Questions and Answers on an Antibody Against an HRDC Domain-Containing Protein

The target is an HRDC domain-containing protein from Flavobacteriaceae, and the sequence shown may be only one domain of it. HRDC domains are small helical domains, often associated with nucleic acid binding.
Target sequence: LQQPGSFMMTEDHIYEVGGSDSIVSAGRSGGTDENLVKILKELRKNVAKKRGLAPYLVFQDPSLEDMALKYPVTIEELGNIHGVGEGKAKKYGQEFIDTISRYVEENDITR

The binder is an antibody Fv, made of a heavy and a light variable domain, each numbered sequentially from its first residue.
Starting design, heavy then light: VH: QVQLQESGPGLVKPSETLSLTCTVSGGSFSNSVDSWIRQPPGKGLEWIGYINYKGSTNYNPSLKSRVTISVDTSKKQFSLKLSSVTAADTAVYYCARLVFSIGGLTLAIWGQGTMVTVSS VL: QSALTQPASVSGSPGQSITISCTGTSSYFGGGYTISWYQQHPGKAPKFMIYDASNRASGVSNRFSGSKSGNTASLTISGLQAEDEADYYCSSLRIKRDSAFGGGTKLTVL

Here is the predicted structure of the unmutated complex.
Amino acid sequence: LQQPGSFMMTEDHIYEVGGSDSIVSAGRSGGTDENLVKILKELRKNVAKKRGLAPYLVFQDPSLEDMALKYPVTIEELGNIHGVGEGKAKKYGQEFIDTISRYVEENDITR
Amino acid sequence: QVQLQESGPGLVKPSETLSLTCTVSGGSFSNSVDSWIRQPPGKGLEWIGYINYKGSTNYNPSLKSRVTISVDTSKKQFSLKLSSVTAADTAVYYCARLVFSIGGLTLAIWGQGTMVTVSS
Amino acid sequence: QSALTQPASVSGSPGQSITISCTGTSSYFGGGYTISWYQQHPGKAPKFMIYDASNRASGVSNRFSGSKSGNTASLTISGLQAEDEADYYCSSLRIKRDSAFGGGTKLTVL
């Protein structure tokens, strides 16, 4: 139910928040997929550390949230995400689209 | 902390159905992917299949005709049925939860395993 | 025959470093597949050690390290200790496609 940052990533996950085994599909219910946001924030931290950058210089939080709404799986799609242009998508994006693609396939997300 | 525990009969007769349950405690089934794995005595690990919280499954092709995996999120359980068993199905059976990380899915959380012997 | 090939056994003396390889086809090492390593002592469940080829799981000693190059993943154990004697498995996972474990490697500490 919970998450890092303002929530722990429980497997129980949000706020609303839930706690019931009757689970709302966050990805298709019109909301940002909070599980994916947490994964992308951890990925951003690792990418930023490898490159010696502050995390927001890789992608800002609104961009990660838009990724977790729109589920880009190609560099081109990533370039259309809020706050992400073609340059940032090419520069930082490959690990992000690989992670999102695995997530989409494995969680049966409809894009 | 999430924990997984296998339960079910340790002895099954040939031609019958092996039936196991995995109970998940300390976590939820939201966006979960859970798996069954087996290990015959002295042998390596073998995937049986996966199930996500929506009930979508994928099975090892070599077992697919005999395998059913189900989930009951209200009971926090998922289960395995393997039909028409033979001595070759004797193994330790593990349930495991797949954790999605920045590098993809891994079998990060394992149950203790339960030995199932197929013998007449 | 496992889709991921590991040596059947390796050995080393206390204090040495050893490396266990895991080799597969490009499809098991391409995008969408997760390479992981597990340690299994006799009679115990596998213990999750390394994910995404090179990241240590929580609580795993920094003596364990992983890497990947081409279609080969490697697990290196430095400063070998008696308790490292176990079976080691690699895996490559994608739940909607083929997933595989390696055949396992028995590590003996001499």
């Amino acid at each position: 139910l919970q998450q890092p940052g303002s929530f722990m990533m429980t497997e129980d996950h949000i706020y609303e928040v839930g706690g019931s085994d009757s689970i709302v599909s966050a990805g298709r219910s019109g909301g940002t997929d909070e599980n994916l946001v947490k994964i992308l924030k951890e990925l951003r931290k690792n990418v930023a550390k490898k490159r010696g950058l502050a995390p927001y210089l890789v992608f800002q939080d609104p961009s990660l949230e838009d990724m977790a709404l729109k589920y880009p799986v190609t560099i081109e799609e990533l370039g259309n995400i809020h706050g992400v242009g073609e340059g940032k998508a090419k520069k930082y994006g490959q690990e992000f689209i690989d992670t999102i693609s695995r997530y989409v396939e494995e969680n049966d997300i409809t894009r | 902390q999430v924990q997984l525990q296998e339960s079910g009969p340790g002895l099954v007769k040939p031609s019958e159905t092996l039936s196991l349950t995995c109970t998940v405690s300390g976590g939820s089934f939201s966006n979960s992917v859970d798996s069954w794995i087996r290990q015959p005595p002295g042998k390596g690990l073998e995937w049986i299949g996966y199930i996500n919280y929506k009930g979508s499954t994928n099975y090892n092709p070599s077992l697919k005709s005999r395998v059913t995996i189900s989930v009951d999120t209200s009971k926090k359980q998922f289960s395995l049925k393997l039909s028409s068993v033979t001595a070759a199905d004797t193994a330790v059976y593990y349930c495991a939860r797949l954790v999605f990380s920045i590098g993809g899915l891994t079998l990060a959380i394992w149950g203790q395993g339960t030995m199932v012997t197929v013998s007449s | 025959q496992s889709a991921l090939t590991q040596p059947a056994s390796v050995s080393g003396s206390p204090g040495q470093s050893i490396t266990i390889s895991c080799t597969g086809t490009s499809s098991y090492f391409g995008g969408g597949y997760t390479i992981s390593w597990y340690q299994q002592h006799p009679g115990k469940a596998p213990k999750f050690m390394i994910y995404d080829a090179s990241n240590r799981a929580s609580g795993v000693s920094n003596r364990f390290s992983g890497s990947k190059s081409g279609n080969t993943a490697s697990l290196t154990i430095s400063g070998l200790q008696a308790e490292d004697e176990a079976d080691y498995y690699c895996s490559s996972l994608r739940i909607k496609r083929d997933s595989a474990f390696g055949g396992g490697t028995k590590l003996t500490v001499l």

How does the starting design sit on the target? Its modelled placement is too uncertain to say which residues touch. It serves as the first reference, and a mutation joins the reference only when the variant is predicted to bind better. Every structure and every verdict here comes from computation, and no experiment has checked them.

1. Could heavy Leu105 to Lys cost the binder some of its grip on the target? Prediction: Yes, the grip loosens, and the reference keeps Leu105. The residue sits in CDR-H3, the third heavy-chain loop. Neither version has a reliable modelled placement, so no contact can be named as lost. The mutation replaces a greasy side chain with a long, positively charged one, and a plausible inference is that this spot does not welcome the charge.

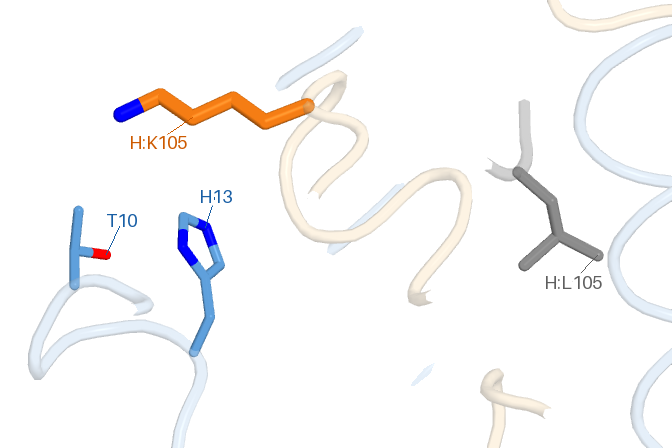
Heavy Leu105 to Lys, with the earlier binder laid onto the new pose and target residues Thr10 and His13 drawn; the old side chain is gray, the new one orange and the target's residues blue. In every panel, a dashed line is a polar contact in that particular model; the description keeps to bonds found in a majority of the models.

2. Does the heavy Ile102 to Val variant lose affinity for the target? Prediction: No, affinity is more or less preserved, which is not enough to change the reference. Residue 102 also lies in CDR-H3. Valine is slightly smaller than isoleucine but just as nonpolar, so the similar forecast may simply reflect similar chemistry. The placement is uncertain both before and after, and contacts cannot test that idea.

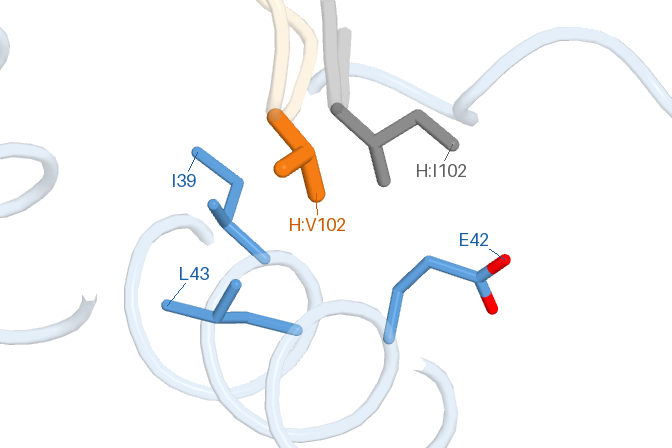
Heavy Ile102 to Val, with the earlier binder laid onto the new pose and target residues Ile39, Glu42 and Leu43 drawn.

3. Is binding gained or reduced with heavy Gly27 to Pro? Prediction: Neither; it is about unchanged, and Gly27 stays in the reference. This position is in CDR-H1, the first heavy-chain loop. The old residue has no dependable placement, and the new proline makes no lasting contact with the target. The likely reading is that this side chain matters little to the interface directly.

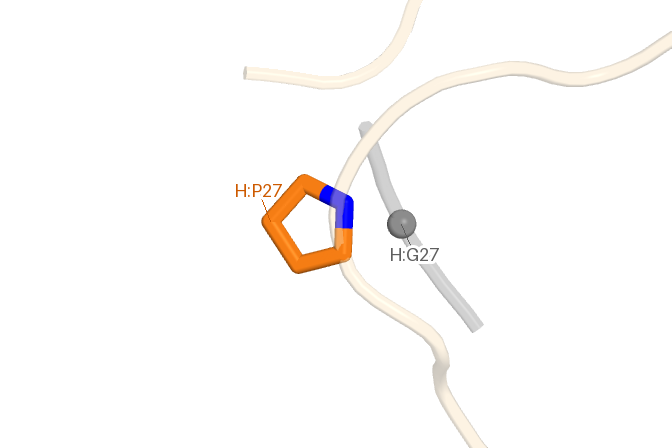
Heavy Gly27 to Pro, with the earlier binder laid onto the new pose and no target residue close enough to be drawn.

4. Tell me if heavy Ile102 to Arg compromises binding. Prediction: Yes, binding is compromised, so the reference still carries Ile102. Arginine is longer than isoleucine and brings a positive charge to the CDR-H3 loop. Valine at this position is forecast to do about as well as isoleucine, so the size or charge of arginine may be the problem. With no trustworthy placement for either version, the contacts cannot say which.

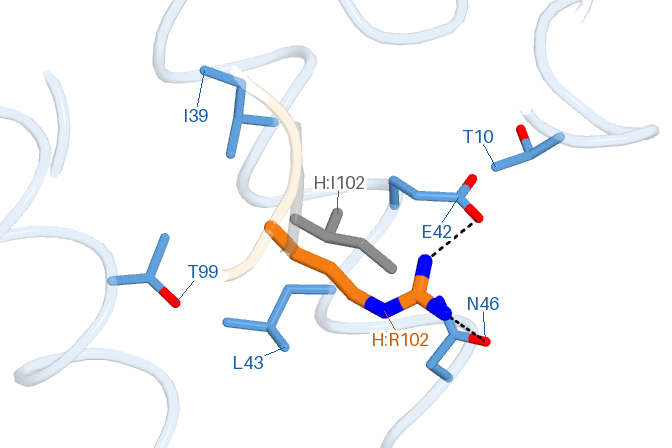
Heavy Ile102 to Arg, with the earlier binder laid onto the new pose and target residues Thr10, Ile39, Glu42, Leu43, Asn46 and Thr99 drawn.

5. Explain how heavy Asn52 to Arg, together with heavy Gly104 to Asp, changes binding to the target. Prediction: The pair erodes binding, and neither mutation is kept. Residue 52 is in CDR-H2, the second heavy-chain loop, and residue 104 is in CDR-H3. One mutation adds a positive charge and the other a negative one. Because they arrive together and the placement is unclear throughout, the predicted loss cannot be assigned to either.

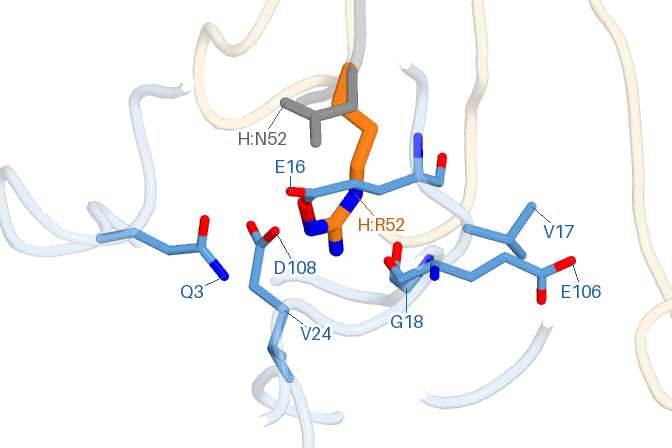
Heavy Asn52 to Arg, with the earlier binder laid onto the new pose and target residues Gln3, Glu16, Val17, Gly18, Val24, Glu106 and Asp108 drawn.

6. True or false: heavy Ile102 to Asn would cost the binder some of its binding to the target. Prediction: True, binding is lost, and Ile102 remains in the reference. Here the nonpolar side chain in CDR-H3 becomes a polar, uncharged one. In this version of the binder, position 102 seems to favor a nonpolar residue, since valine holds level while arginine and asparagine both fall behind. That is an inference from the ranking alone, as neither placement is dependable.

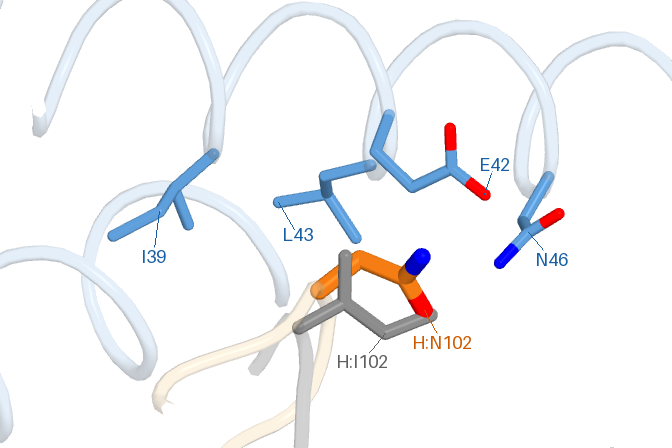
Heavy Ile102 to Asn, with target residues Ile39, Glu42, Leu43 and Asn46 drawn.

7. Could heavy Ser28 to Tyr, combined with light Lys96 to Glu, cost the binder some of its grip on the target? Prediction: Yes, the grip loosens, and the reference is unchanged. Residue 28 is in CDR-H1, where a small polar side chain becomes a large aromatic one. Residue 96 is in CDR-L3, the third light-chain loop, where a positive charge becomes negative. No clear contacts are available before or after, and the two effects cannot be separated.

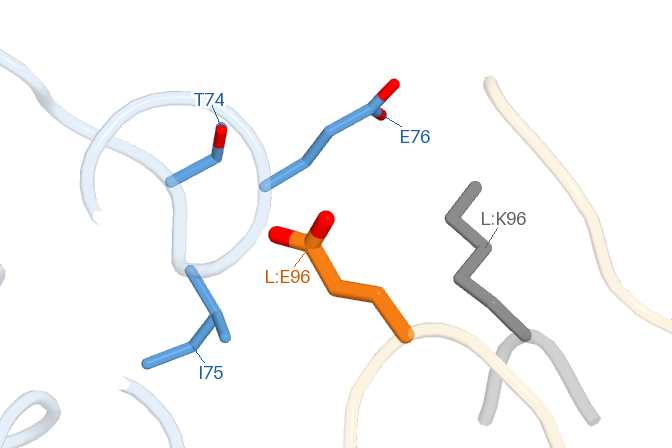
Light Lys96 to Glu, with the earlier binder laid onto the new pose and target residues Thr74, Ile75 and Glu76 drawn.

8. Does the variant with heavy Gly104 to Thr and light Leu93 to Ser lose affinity for the target? Prediction: Yes, affinity is lost, and both original residues stay. In CDR-H3, threonine adds a side chain where glycine has none; in CDR-L3, serine replaces a larger, nonpolar leucine. Either change could be responsible, or both. The modelled placement is too unsure for contacts to settle it.

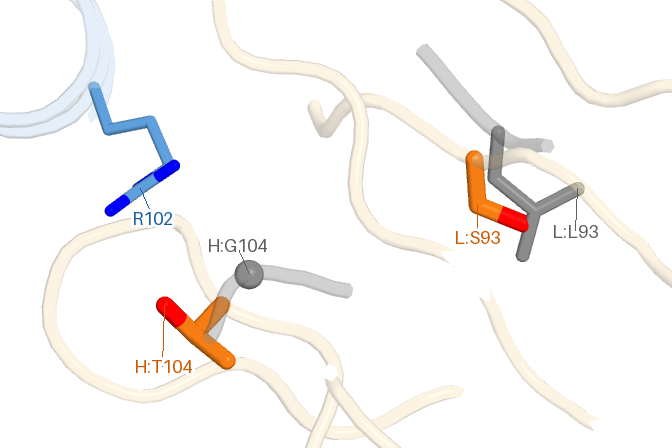
Heavy Gly104 to Thr and light Leu93 to Ser, with the earlier binder laid onto the new pose and target residue Arg102 drawn.

9. Is binding gained or reduced with heavy Asn31 to Gly plus heavy Leu105 to Val? Prediction: Reduced, so the reference keeps Asn31 and Leu105. The first mutation removes a polar side chain from CDR-H1, and the second trims a nonpolar one in CDR-H3. Both take away material that might touch the target, which could explain the forecast. Without a settled placement, that remains a guess, and neither mutation can be singled out.

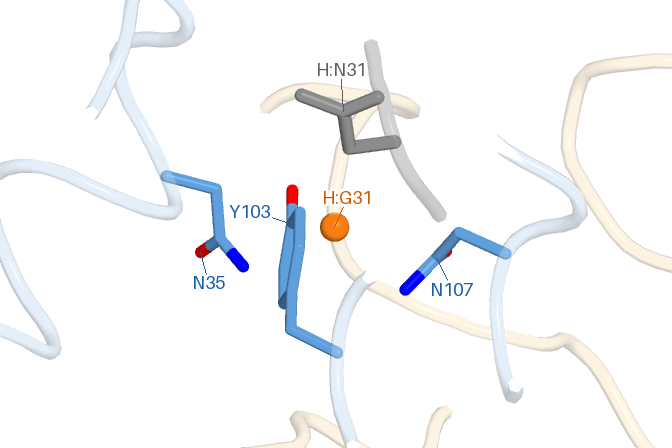
Heavy Asn31 to Gly, with the earlier binder laid onto the new pose and target residues Asn35, Tyr103 and Asn107 drawn.

10. Tell me if heavy Phe100 to Tyr compromises binding. Prediction: It doesn't; it strengthens binding by a large margin, and Tyr100 enters the reference. Phe100, in CDR-H3, has no reliable placement to compare with. Tyr100 packs against the target's Ile39 and Tyr103 and hydrogen-bonds to its Asn107. Tyrosine keeps the aromatic ring and adds a hydroxyl group, so the likely advantage is polar bonding alongside ring packing.

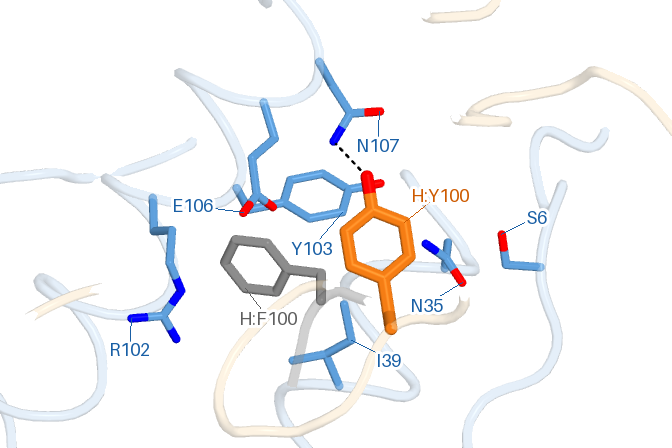
Heavy Phe100 to Tyr, with target residues Ser6, Asn35, Ile39, Arg102, Tyr103, Glu106 and Asn107 drawn.

11. Explain how heavy Ile102 to Asn, now alongside Tyr100, changes binding to the target. Prediction: It boosts binding, and Asn102 joins Tyr100 in the reference. Ile102 packs on the target's Glu42, Leu43 and Asn46, and its backbone bonds to Arg102. The modelled pose then shifts: Asn102 packs on Asn46, its side chain hydrogen-bonds there, and its backbone bonds to Glu42. Elsewhere, heavy Tyr53 packs on Asn107, heavy Tyr100 bonds to Glu106, and light Lys96 bonds to the backbone of Glu105. A polar side chain probably suits polar Asn46, but the same mutation is forecast to hurt before Tyr100 is present, so its value appears to depend on the surrounding design.

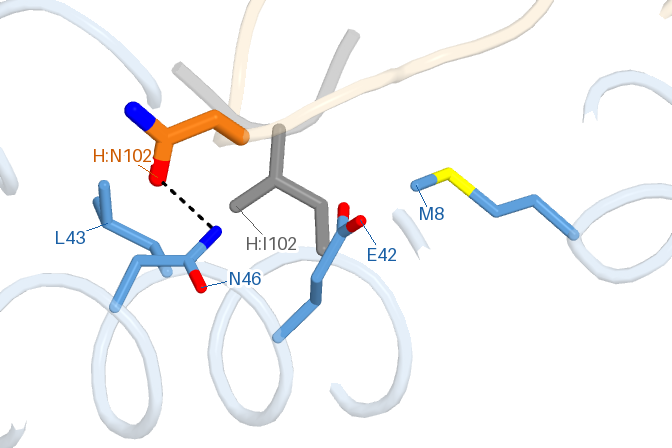
Heavy Ile102 to Asn, with target residues Met8, Glu42, Leu43 and Asn46 drawn.

12. True or false: heavy Asn31 to Lys with heavy Gly104 to Thr would cost the binder some of its binding to the target. Prediction: False; it gains binding, and both mutations are carried forward. Asn31 packs on the target's Asn35. Lys31 keeps that packing and adds a salt bridge with Asp33, a sensible match of opposite charges. At position 104, glycine and threonine alike make only marginal contact with Arg102. The pose shifts too, and the pair is not tested separately, so the salt bridge is a likely contributor rather than a proven cause.

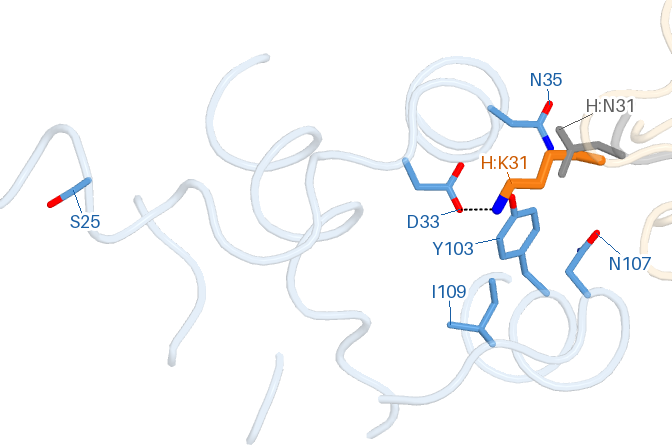
Heavy Asn31 to Lys, with target residues Ser25, Asp33, Asn35, Tyr103, Asn107 and Ile109 drawn.

13. Could heavy Ser101 to Pro cost the binder some of its grip on the target? Prediction: Yes, the grip loosens severely, and Ser101 stays. In CDR-H3, Ser101 only grazes the target's Glu42, while Pro101 only grazes Met8. The larger difference is a shifted pose: heavy Tyr100 loses its packing on Tyr103 and its bond to Asn107, and heavy Asn102 loses its backbone bond to Glu42. Light Thr34 and light Arg94 find new contacts with Arg102 and Ser101 of the target, but light Asp52 comes near Glu95, which has the same charge. Proline's rigidity may disturb the loop.

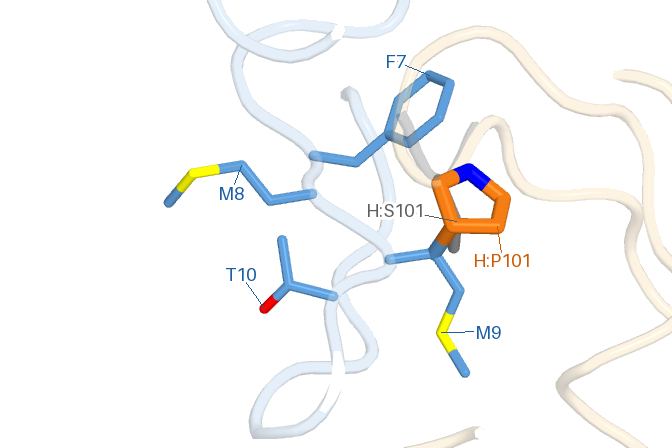
Heavy Ser101 to Pro, with the earlier binder laid onto the new pose and target residues Phe7, Met8, Met9 and Thr10 drawn.

14. Does the heavy Gly103 to Ala variant lose affinity for the target? Prediction: Yes, affinity is lost by a wide margin, and the reference keeps Gly103. This CDR-H3 residue bonds through its backbone to the target's Arg102. Ala103 retains that bond and also packs on Thr99, so the listed contacts do not explain the drop. Perhaps even a small added side chain is unwelcome here.

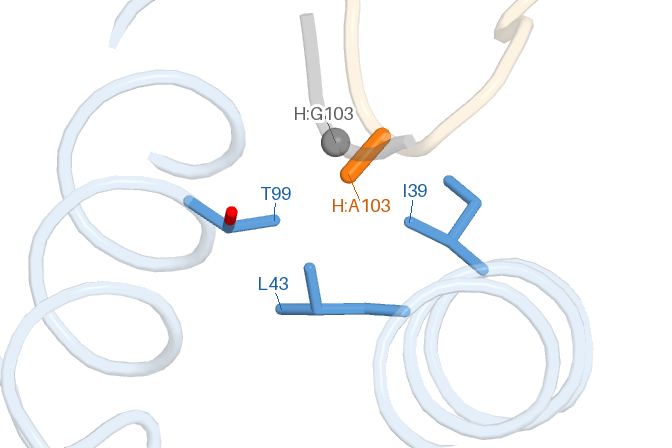
Heavy Gly103 to Ala, with target residues Ile39, Leu43 and Thr99 drawn.

15. Is binding gained or reduced with heavy Lys54 to Ser? Prediction: Reduced, and heavily, so Lys54 is retained. In CDR-H2, the lysine side chain hydrogen-bonds to the backbone of the target's Asn107 and Asp108. Ser54 has no dependable placement, and those bonds can no longer be counted on. Serine is much shorter and uncharged, so it probably cannot replace what lysine does.

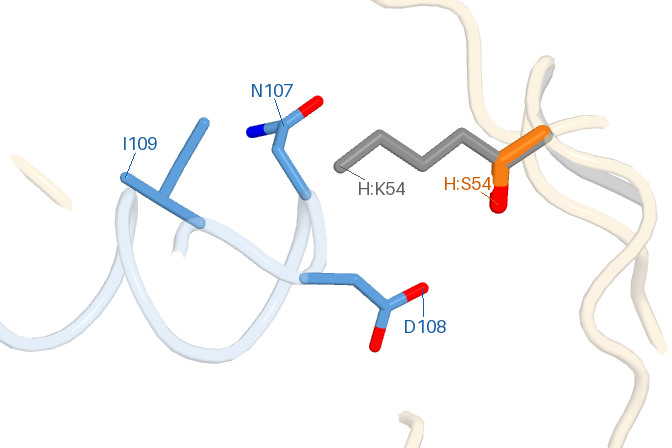
Heavy Lys54 to Ser, with the variant laid onto the earlier design's pose and target residues Asn107, Asp108 and Ile109 drawn.

16. Tell me if heavy Ser101 to Tyr compromises binding. Prediction: Yes, binding is badly compromised, and Ser101 stays. Tyr101 gains contacts of its own, packing on the target's Asp12 and Ile14 and hydrogen-bonding to Asp12. Yet the pose shifts: heavy Lys31 gives up Asp33 and Asn35 for Gly18, heavy Val33 packs on Val17, and the bond from the heavy Asn52 side chain to the backbone of Glu106 disappears. The bulky ring may be incompatible with the earlier placement.

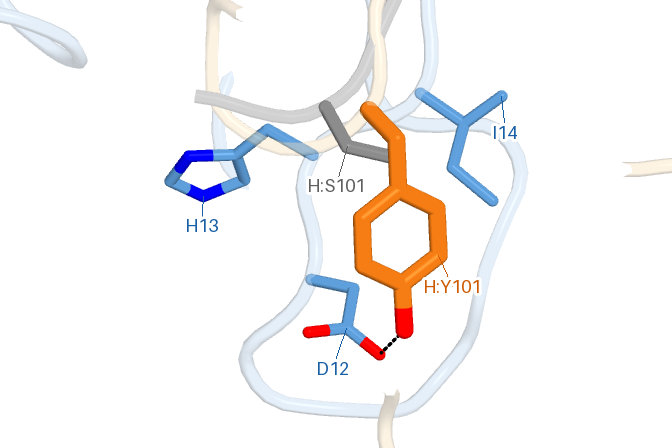
Heavy Ser101 to Tyr, with the earlier binder laid onto the new pose and target residues Asp12, His13 and Ile14 drawn.

Which design comes out on top? The overall best is the reference from round 12, with heavy Phe100 to Tyr, Ile102 to Asn, Asn31 to Lys and Gly104 to Thr. It is predicted to bind far better than the starting design, and its modelled interface is confident.
Final design, heavy then light: VH: QVQLQESGPGLVKPSETLSLTCTVSGGSFSKSVDSWIRQPPGKGLEWIGYINYKGSTNYNPSLKSRVTISVDTSKKQFSLKLSSVTAADTAVYYCARLVYSNGTLTLAIWGQGTMVTVSS VL: QSALTQPASVSGSPGQSITISCTGTSSYFGGGYTISWYQQHPGKAPKFMIYDASNRASGVSNRFSGSKSGNTASLTISGLQAEDEADYYCSSLRIKRDSAFGGGTKLTVL

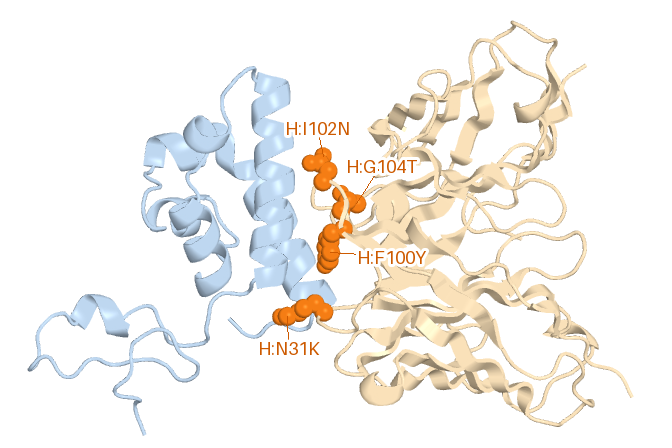
The whole final complex, with the target pale blue, the binder pale orange and the side chains that differ from the start shown as orange spheres.

What does this target want from a binder? The predictions favor a CDR-H3 loop that combines aromatic, polar and very small residues. Heavy position 100 favors tyrosine, which packs on Ile39, Tyr103 and Glu106 and bonds to Glu106 and Asn107. Position 102 favors asparagine beside Asn46, but only once Tyr100 is in place. Positions 101 and 103 are best left as serine and glycine, since every replacement tried there is forecast to be far worse. Leucine at 105 packs on Glu106; lysine there looks unfavorable, while valine is tested only in a pair.

Around the loop, the target offers negative charge, and positively charged side chains appear to suit it. Heavy Lys31 pairs with Asp33, light Arg94 with Glu105, and light Lys96 with Asp108. Heavy Lys54 holds the backbone of Asn107 and Asp108, and shortening it to serine is predicted to be very costly. Heavy Asn52 bonds to Asp108 and the backbone of Glu106. Replacing Asn52 with arginine, or light Lys96 with glutamate, appears only in losing pairs, so caution is wiser than a firm rule. Above all, the predictions favor avoiding changes that move the whole pose, because new contacts at one residue may not repay those lost elsewhere.